Interviewer: The target is a ubiquitin-like domain-containing protein from Cyprinodontiformes, possibly just one domain of it: MGRIYQVVVLVTGLDGQKITIDLCDNEKDMQRITVLELKQKIVGRIPGIPAGRTISDMKLIFGNKRLEADDTRLCEYGVIHKSSIHMVISLDGGPSL

The starting binder is a nanobody, numbered sequentially along the chain rather than by an antibody scheme: QVQLQESGGGLVQPGGSLRLSCAASGDVDSIVIVGWYRQSPGKQRELVATIDLFGDTHHVYSVKGRFTISRENAKNAWYLQMNSLKPEDTGVYYCHAYDRELRESWGQGTQVTVSS

Where do they meet?

Designer: On the target's strands and adjoining loops. The binder's CDR1 residues V32 and I33 lie against target H86. In CDR2, D52 and F54 rest on target I61, while D56 forms salt bridges with target K59 and R66. In CDR3, Y98 and L102 cover the area around target L10 and H86. All structures and outcomes here come from comparing computer predictions, not from measurement. Each mutant is judged against the reference, the best design so far.

Interviewer: Does F54L with L102I sacrifice binding strength?

Designer: Yes, predicted strength falls sharply. In the reference, binder F54 lies across target I61, N64, K65 and R66, and L102 sits among target V8, L10, K18, S84 and H86. The mutant has no reliable placement. Leucine may be a poor substitute for a broad aromatic ring, but this pair cannot separate the two mutations.

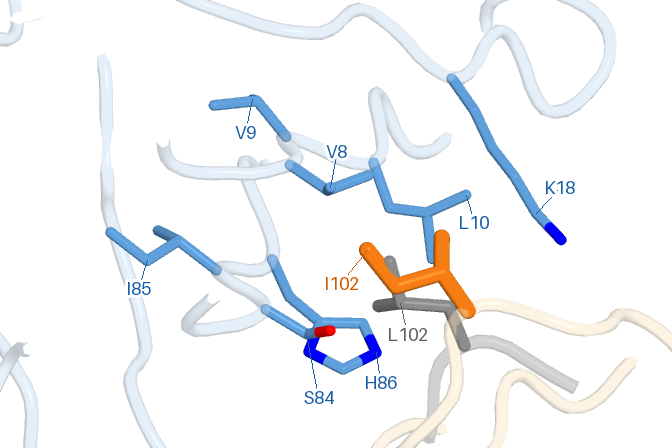
L102I near target V8, L10, K18 and H86, with the old side chain gray, the new one orange and target residues blue. Only one of the repeated predictions is pictured each time, with dashes for its possible hydrogen bonds; the text follows the consensus of the predictions, so the two can differ.

Interviewer: Is F54A with D56W deleterious to binding?

Designer: Yes, it is predicted to be deleterious, and its position on the target is uncertain. CDR2 gives up both the ring over target I61 and the negative charge facing K59 and R66. Either loss could matter.

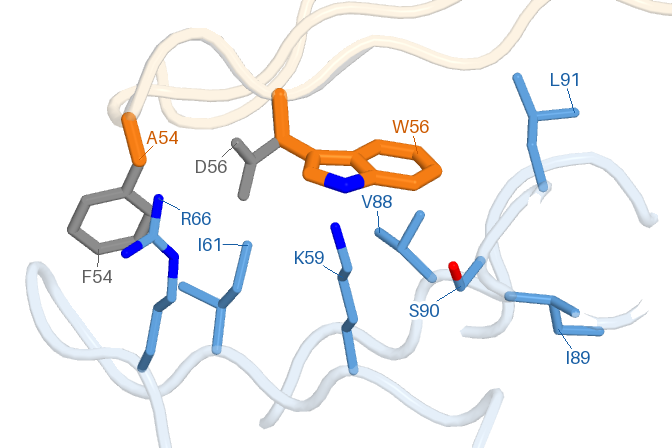
F54A and D56W, laid onto the reference pose, near target K59, I61 and R66.

Interviewer: Is H58Q, in CDR2, harmful or helpful to the complex?

Designer: Helpful, in the prediction. The histidine only grazes target I89 and L91. Glutamine settles against V88, S90 and L91 and hydrogen-bonds to the L91 backbone, so its flexible amide seems to suit this stretch. Binder K64 also gains a salt bridge with target D92. This mutant becomes the reference.

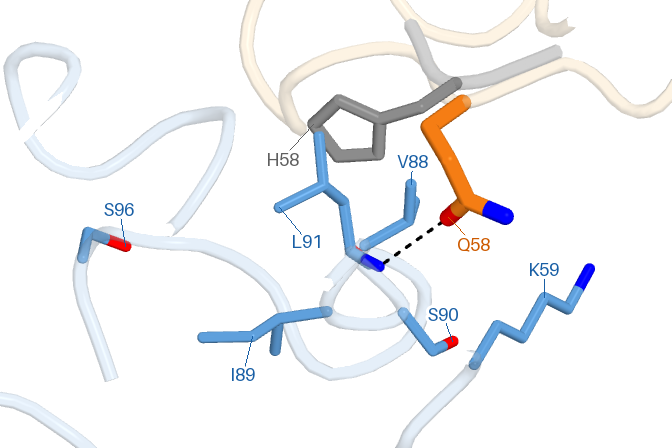
H58Q beside target V88, I89, S90 and L91.

Interviewer: Assess whether D56W alone damages binding.

Designer: It does; predicted binding suffers badly, and no dependable pose emerges. The binder's aspartate pairs with target K59 and R66. Tryptophan is bulky and uncharged, so it probably leaves those positive groups without a partner.

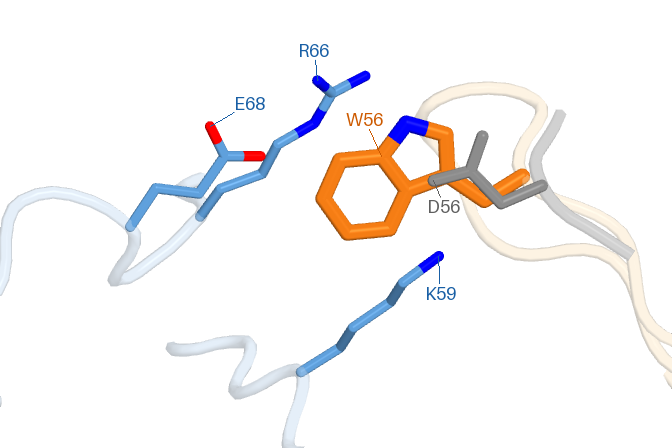
D56W near target K59, R66 and E68.

Interviewer: Is the mutant with D52F and F54D predicted to be the better binder?

Designer: No, it is predicted to be far worse. Both original residues touch target I61, and the mutations exchange their ring and acid. With no trustworthy pose, I can only infer that placement matters: keeping the same chemical groups in CDR2 is not enough.

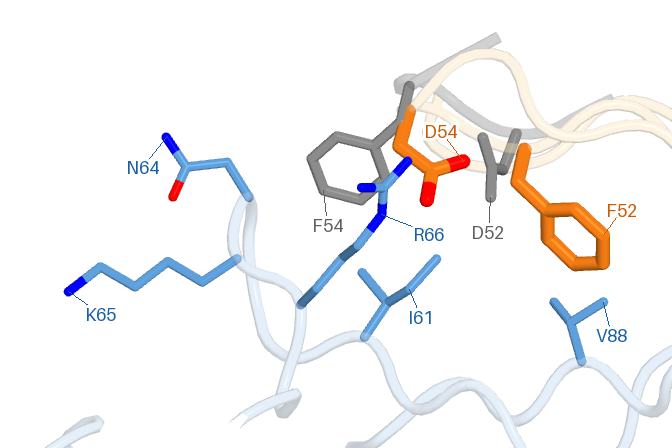
D52F and F54D, laid onto the reference pose, near target I61, N64, K65 and R66.

Interviewer: Does Y98T with L102I sacrifice binding strength?

Designer: No, predicted strength improves greatly. Binder T98 keeps the tyrosine's contact with target L10 and adds a hydrogen bond to H86. I102 keeps the leucine's neighbors and its backbone hydrogen bond to target K18. Elsewhere, binder L53 reaches target N64, while I33 leaves target T12. The new hydrogen bond is a plausible cause, though neither mutation is isolated. Both enter the reference.

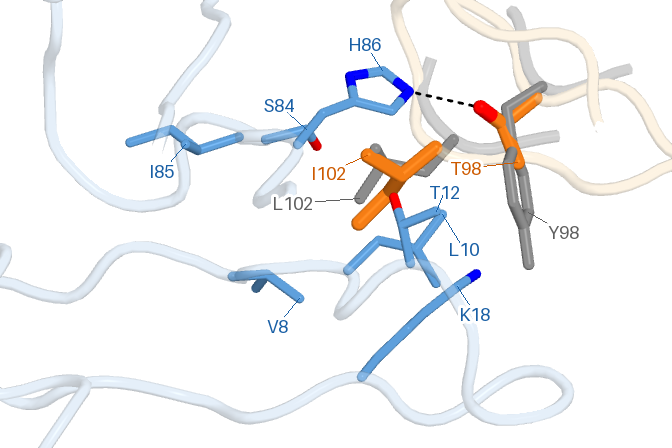
Y98T and L102I near target V8, L10, K18 and H86.

Interviewer: Is V32K with I102M deleterious?

Designer: Yes, strongly so in the prediction, which cannot place the binder with confidence. V32 normally touches target I61 and H86, where a long, charged lysine may fit poorly. Methionine also replaces the branched side chain beside target V8 and L10. Either could be responsible.

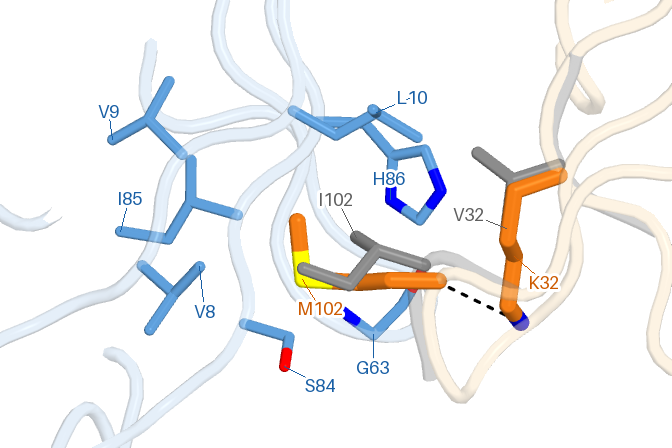
V32K and I102M near target V8, L10, G63 and H86.

Interviewer: Is I33K with D56E harmful or helpful?

Designer: The prediction is very harmful, despite some new contacts. Binder residue 33 trades target H86 for T12 and V88, with a hydrogen bond to T12. E56 still pairs with target K59 and R66, but binder D52 loses the salt bridge it makes to K59 in the reference. The longer acid may disturb that arrangement, or the lysine may be costly at the interface.

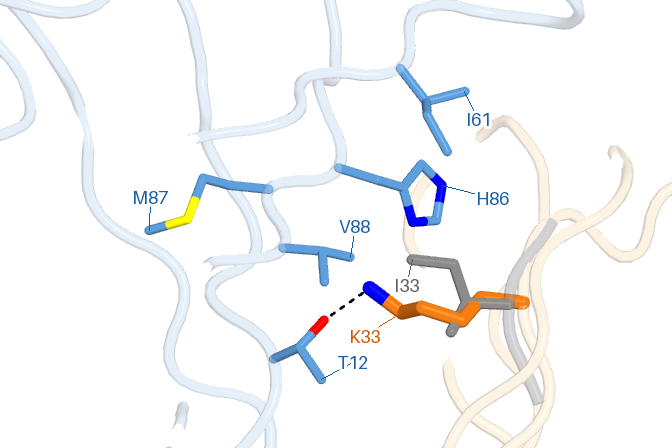
I33K near target T12, I61, H86 and V88.

Interviewer: Assess whether D56G damages binding.

Designer: It does; modelled binding suffers. Glycine makes no lasting target contact, so the salt bridges to target K59 and R66 disappear, as does the one from binder D52 to K59. Since glycine adds no bulk, this suggests that the aspartate itself contributes.

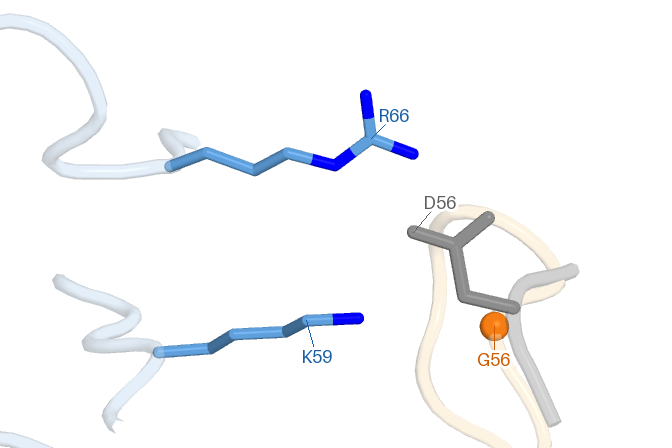
D56G near target K59 and R66.

Interviewer: Is D52F with R100N predicted to give the better binder?

Designer: No, a much worse one, with no credible pose. Binder D52 pairs with target K59 and touches I61, while R100 rests against target G63. Phenylalanine cannot make that salt bridge, and both mutants containing D52F fare badly, although each carries another mutation.

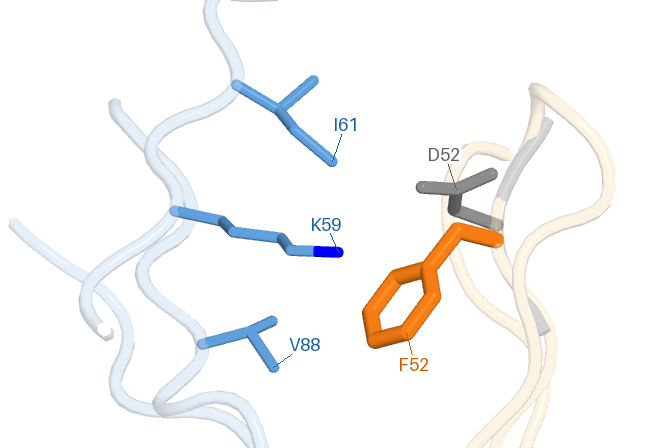
D52F near target K59, I61 and V88.

Interviewer: Does H59I with T98S sacrifice binding strength?

Designer: No, strength is predicted to improve. Binder residue 59, in CDR2, only brushes target L91 before and after. S98 keeps the hydrogen bond to target H86 and now nestles against that residue instead of L10. These modest shifts don't clearly explain the gain or show which mutation supplies it. Both are carried forward.

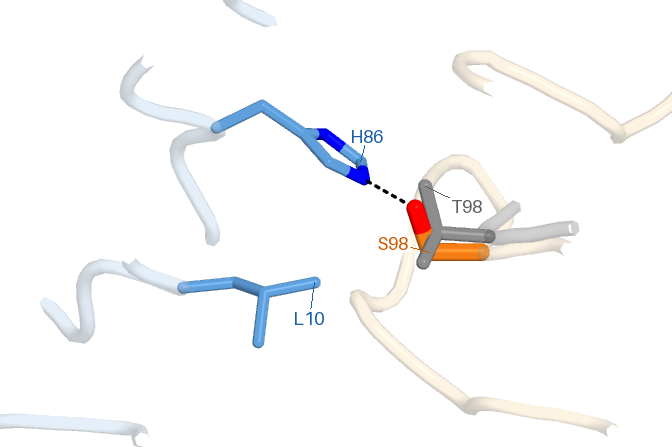
T98S near target L10 and H86.

Interviewer: Is D99S deleterious?

Designer: Yes, it is computed to be deleterious. Binder D99 makes a backbone hydrogen bond to target H86, whereas serine hardly reaches it. Serine has the same backbone atoms, so the effect is probably indirect, perhaps through the shape of CDR3.

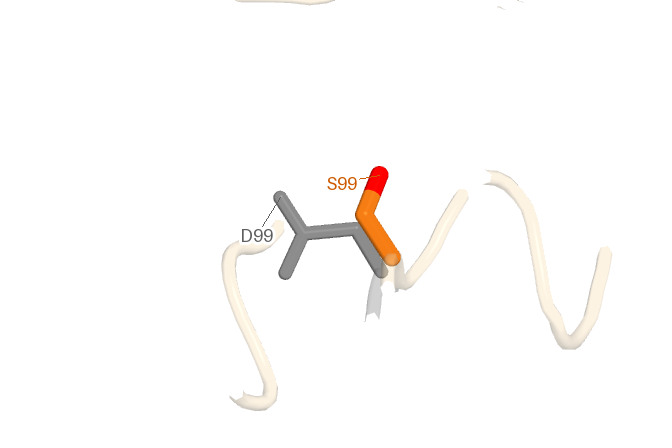
D99S, with no target residue close enough to be drawn.

Interviewer: Is S98I with I102W harmful or helpful?

Designer: Very harmful by prediction, and the binding pose is unresolved. Isoleucine lacks the hydroxyl for hydrogen bonding to target H86, and tryptophan may be too large for the space among target V8, L10 and K18. I cannot divide the effect between them.

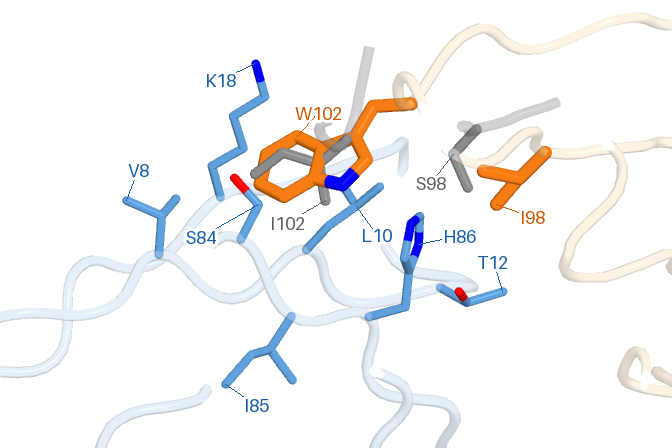
S98I and I102W near target V8, L10, K18 and H86.

Interviewer: Assess whether E101S damages binding.

Designer: It doesn't; predicted binding is about the same. Either side chain at this CDR3 position only skims target S84, so the charge seems dispensable. Binder E104 loses contact with target G16 at no evident cost. With no clear gain, the reference keeps E101.

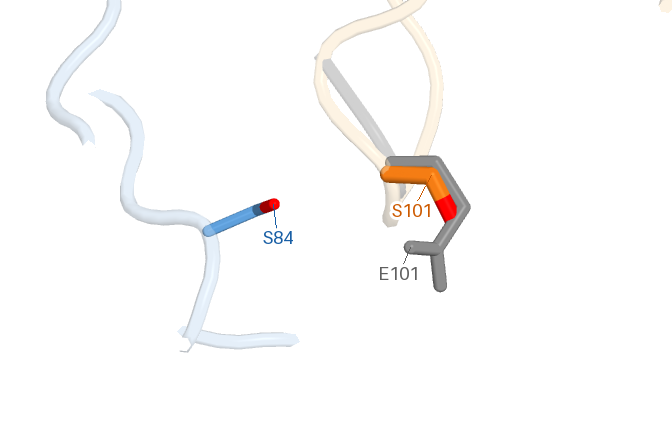
E101S beside target S84.

Interviewer: Is the mutant with D56E and D99L predicted to be better?

Designer: No, far worse. Binder E56 pairs with target R66 but not K59, and D52 loses K59 too. L99 keeps the backbone hydrogen bond to target H86, but S98 loses its own. Binder L53 also leaves target N64, while I33 gains V88. Both mutants with D56E lose the D52 salt bridge, hinting that the acid's length matters, though neither isolates it.

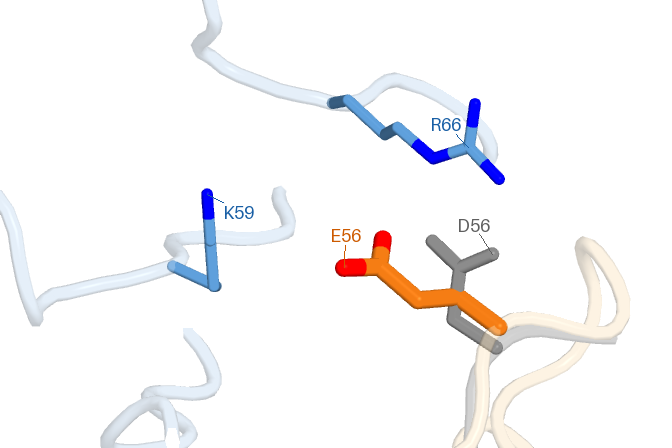
D56E near target K59 and R66.

Interviewer: Does F54A alone sacrifice binding strength?

Designer: Yes, a great deal of predicted strength. The binder's ring spans target I61, N64, K65 and R66, while alanine makes only a glancing contact with R66. Binder I33 picks up I61, but S98 sits less snugly against target H86. The ring's broad surface appears hard to replace.

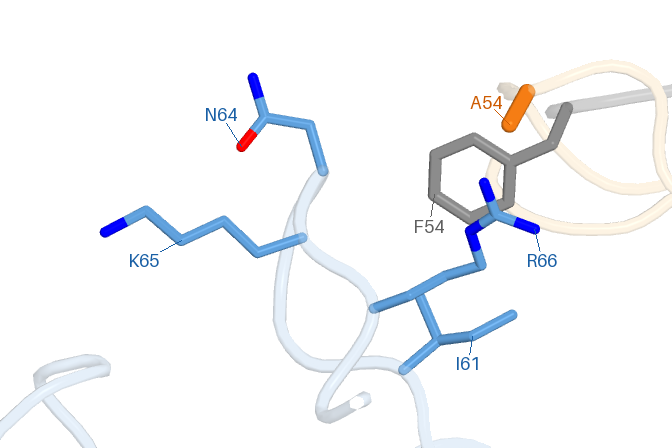
F54A near target I61, N64, K65 and R66.

Interviewer: Is D56K with D99N deleterious?

Designer: Yes, severely, according to the prediction. Binder K56 finds a salt bridge with target D92, but those to K59 and R66 are gone, including the one from binder D52. N99 retains the backbone hydrogen bond to target H86. Putting a positive charge beside a positive patch is the likelier cause, though D99N may contribute.

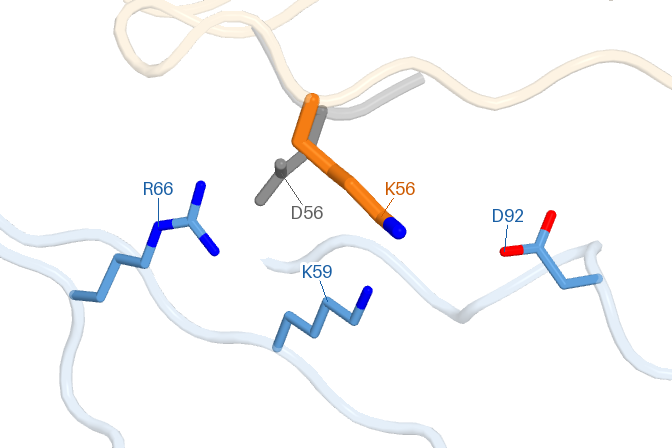
D56K near target K59, R66 and D92.

Interviewer: Is S98I alone harmful or helpful?

Designer: It is predicted to be very harmful. Isoleucine touches target L10 and H86 but cannot make the serine's hydrogen bond. Binder R45, in the framework, also loses a salt bridge with target D15, and E104 leaves target L10. A small hydroxyl side chain seems more useful here than extra hydrophobic surface.

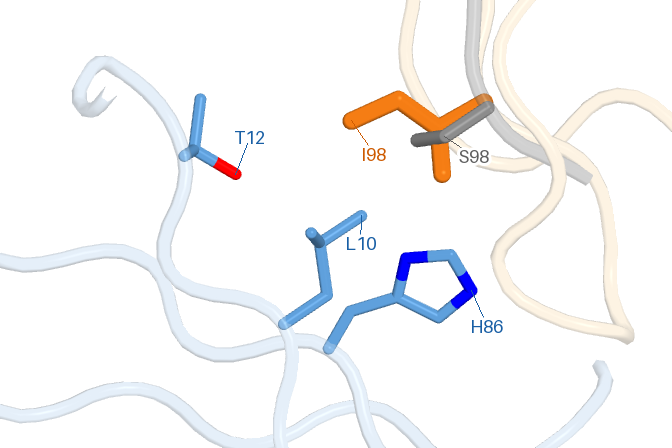
S98I near target L10, T12 and H86.

Interviewer: Assess whether S98Y with E101D damages binding.

Designer: It does; predicted binding suffers greatly. The restored tyrosine touches target L10 and H86 without hydrogen bonding to H86, while D101 stays marginal beside S84. Binder I33 regains target T12, but Y37 loses its hydrogen bond to the target G13 backbone, R45 loses target D15, and Q58 loses target V88. Since position 101 tolerates serine, I suspect the tyrosine, whose bulk may hold the framework away.

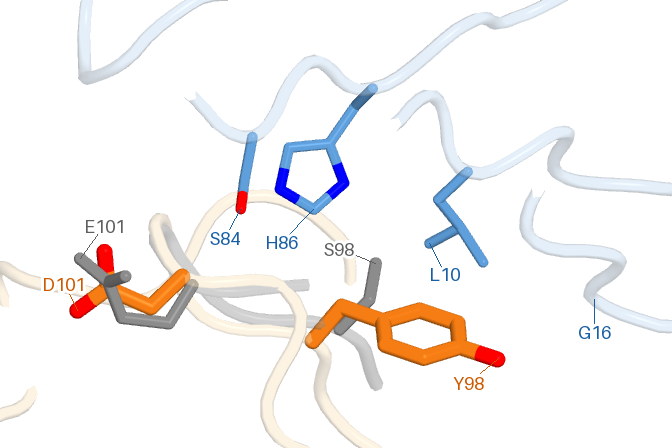
S98Y and E101D near target L10, G16, S84 and H86.

Interviewer: Which design is best overall?

Designer: The one carrying H58Q, H59I, Y98S and L102I. Its modelled interface is confident, and it is predicted to bind far better than the start.

Its sequence is: QVQLQESGGGLVQPGGSLRLSCAASGDVDSIVIVGWYRQSPGKQRELVATIDLFGDTQIVYSVKGRFTISRENAKNAWYLQMNSLKPEDTGVYYCHASDREIRESWGQGTQVTVSS

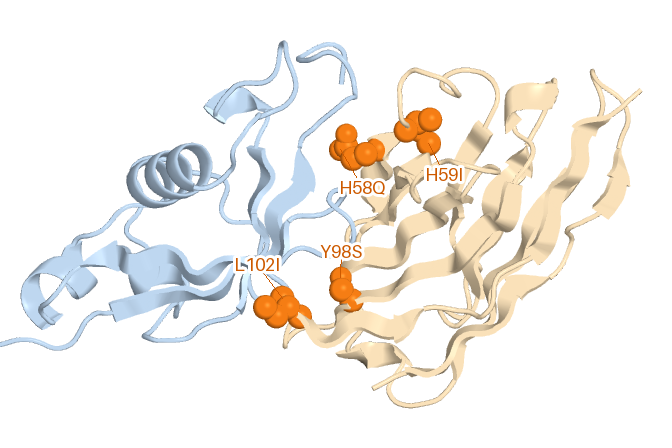
The whole final complex, with the target pale blue, the binder pale orange and side chains that differ from the start as orange spheres.

Interviewer: What does this target want from a binder?

Designer: In CDR2, the predictions favor aspartate at 56 facing target K59 and R66, supported by D52. They favor phenylalanine at 54 across target I61 and the N64 to R66 loop, and glutamine at 58 reaching the target L91 backbone.

In CDR3, they favor serine or threonine at 98 to hydrogen-bond with target H86, aspartate at 99, and a branched aliphatic residue at 102 against target V8 and L10. The best model also keeps binder V32 and I33 against H86, with framework Y37, R45 and L47 meeting the target loop around G13 and D15. Position 101 appears more forgiving.

The predictions argue against removing the charge at 56, shrinking 54 to alanine, or putting a larger hydrophobic residue at 98. On weaker evidence from paired mutations, they also disfavor glutamate or lysine at 56, phenylalanine at 52, lysine at 32 or 33, and methionine or tryptophan at 102.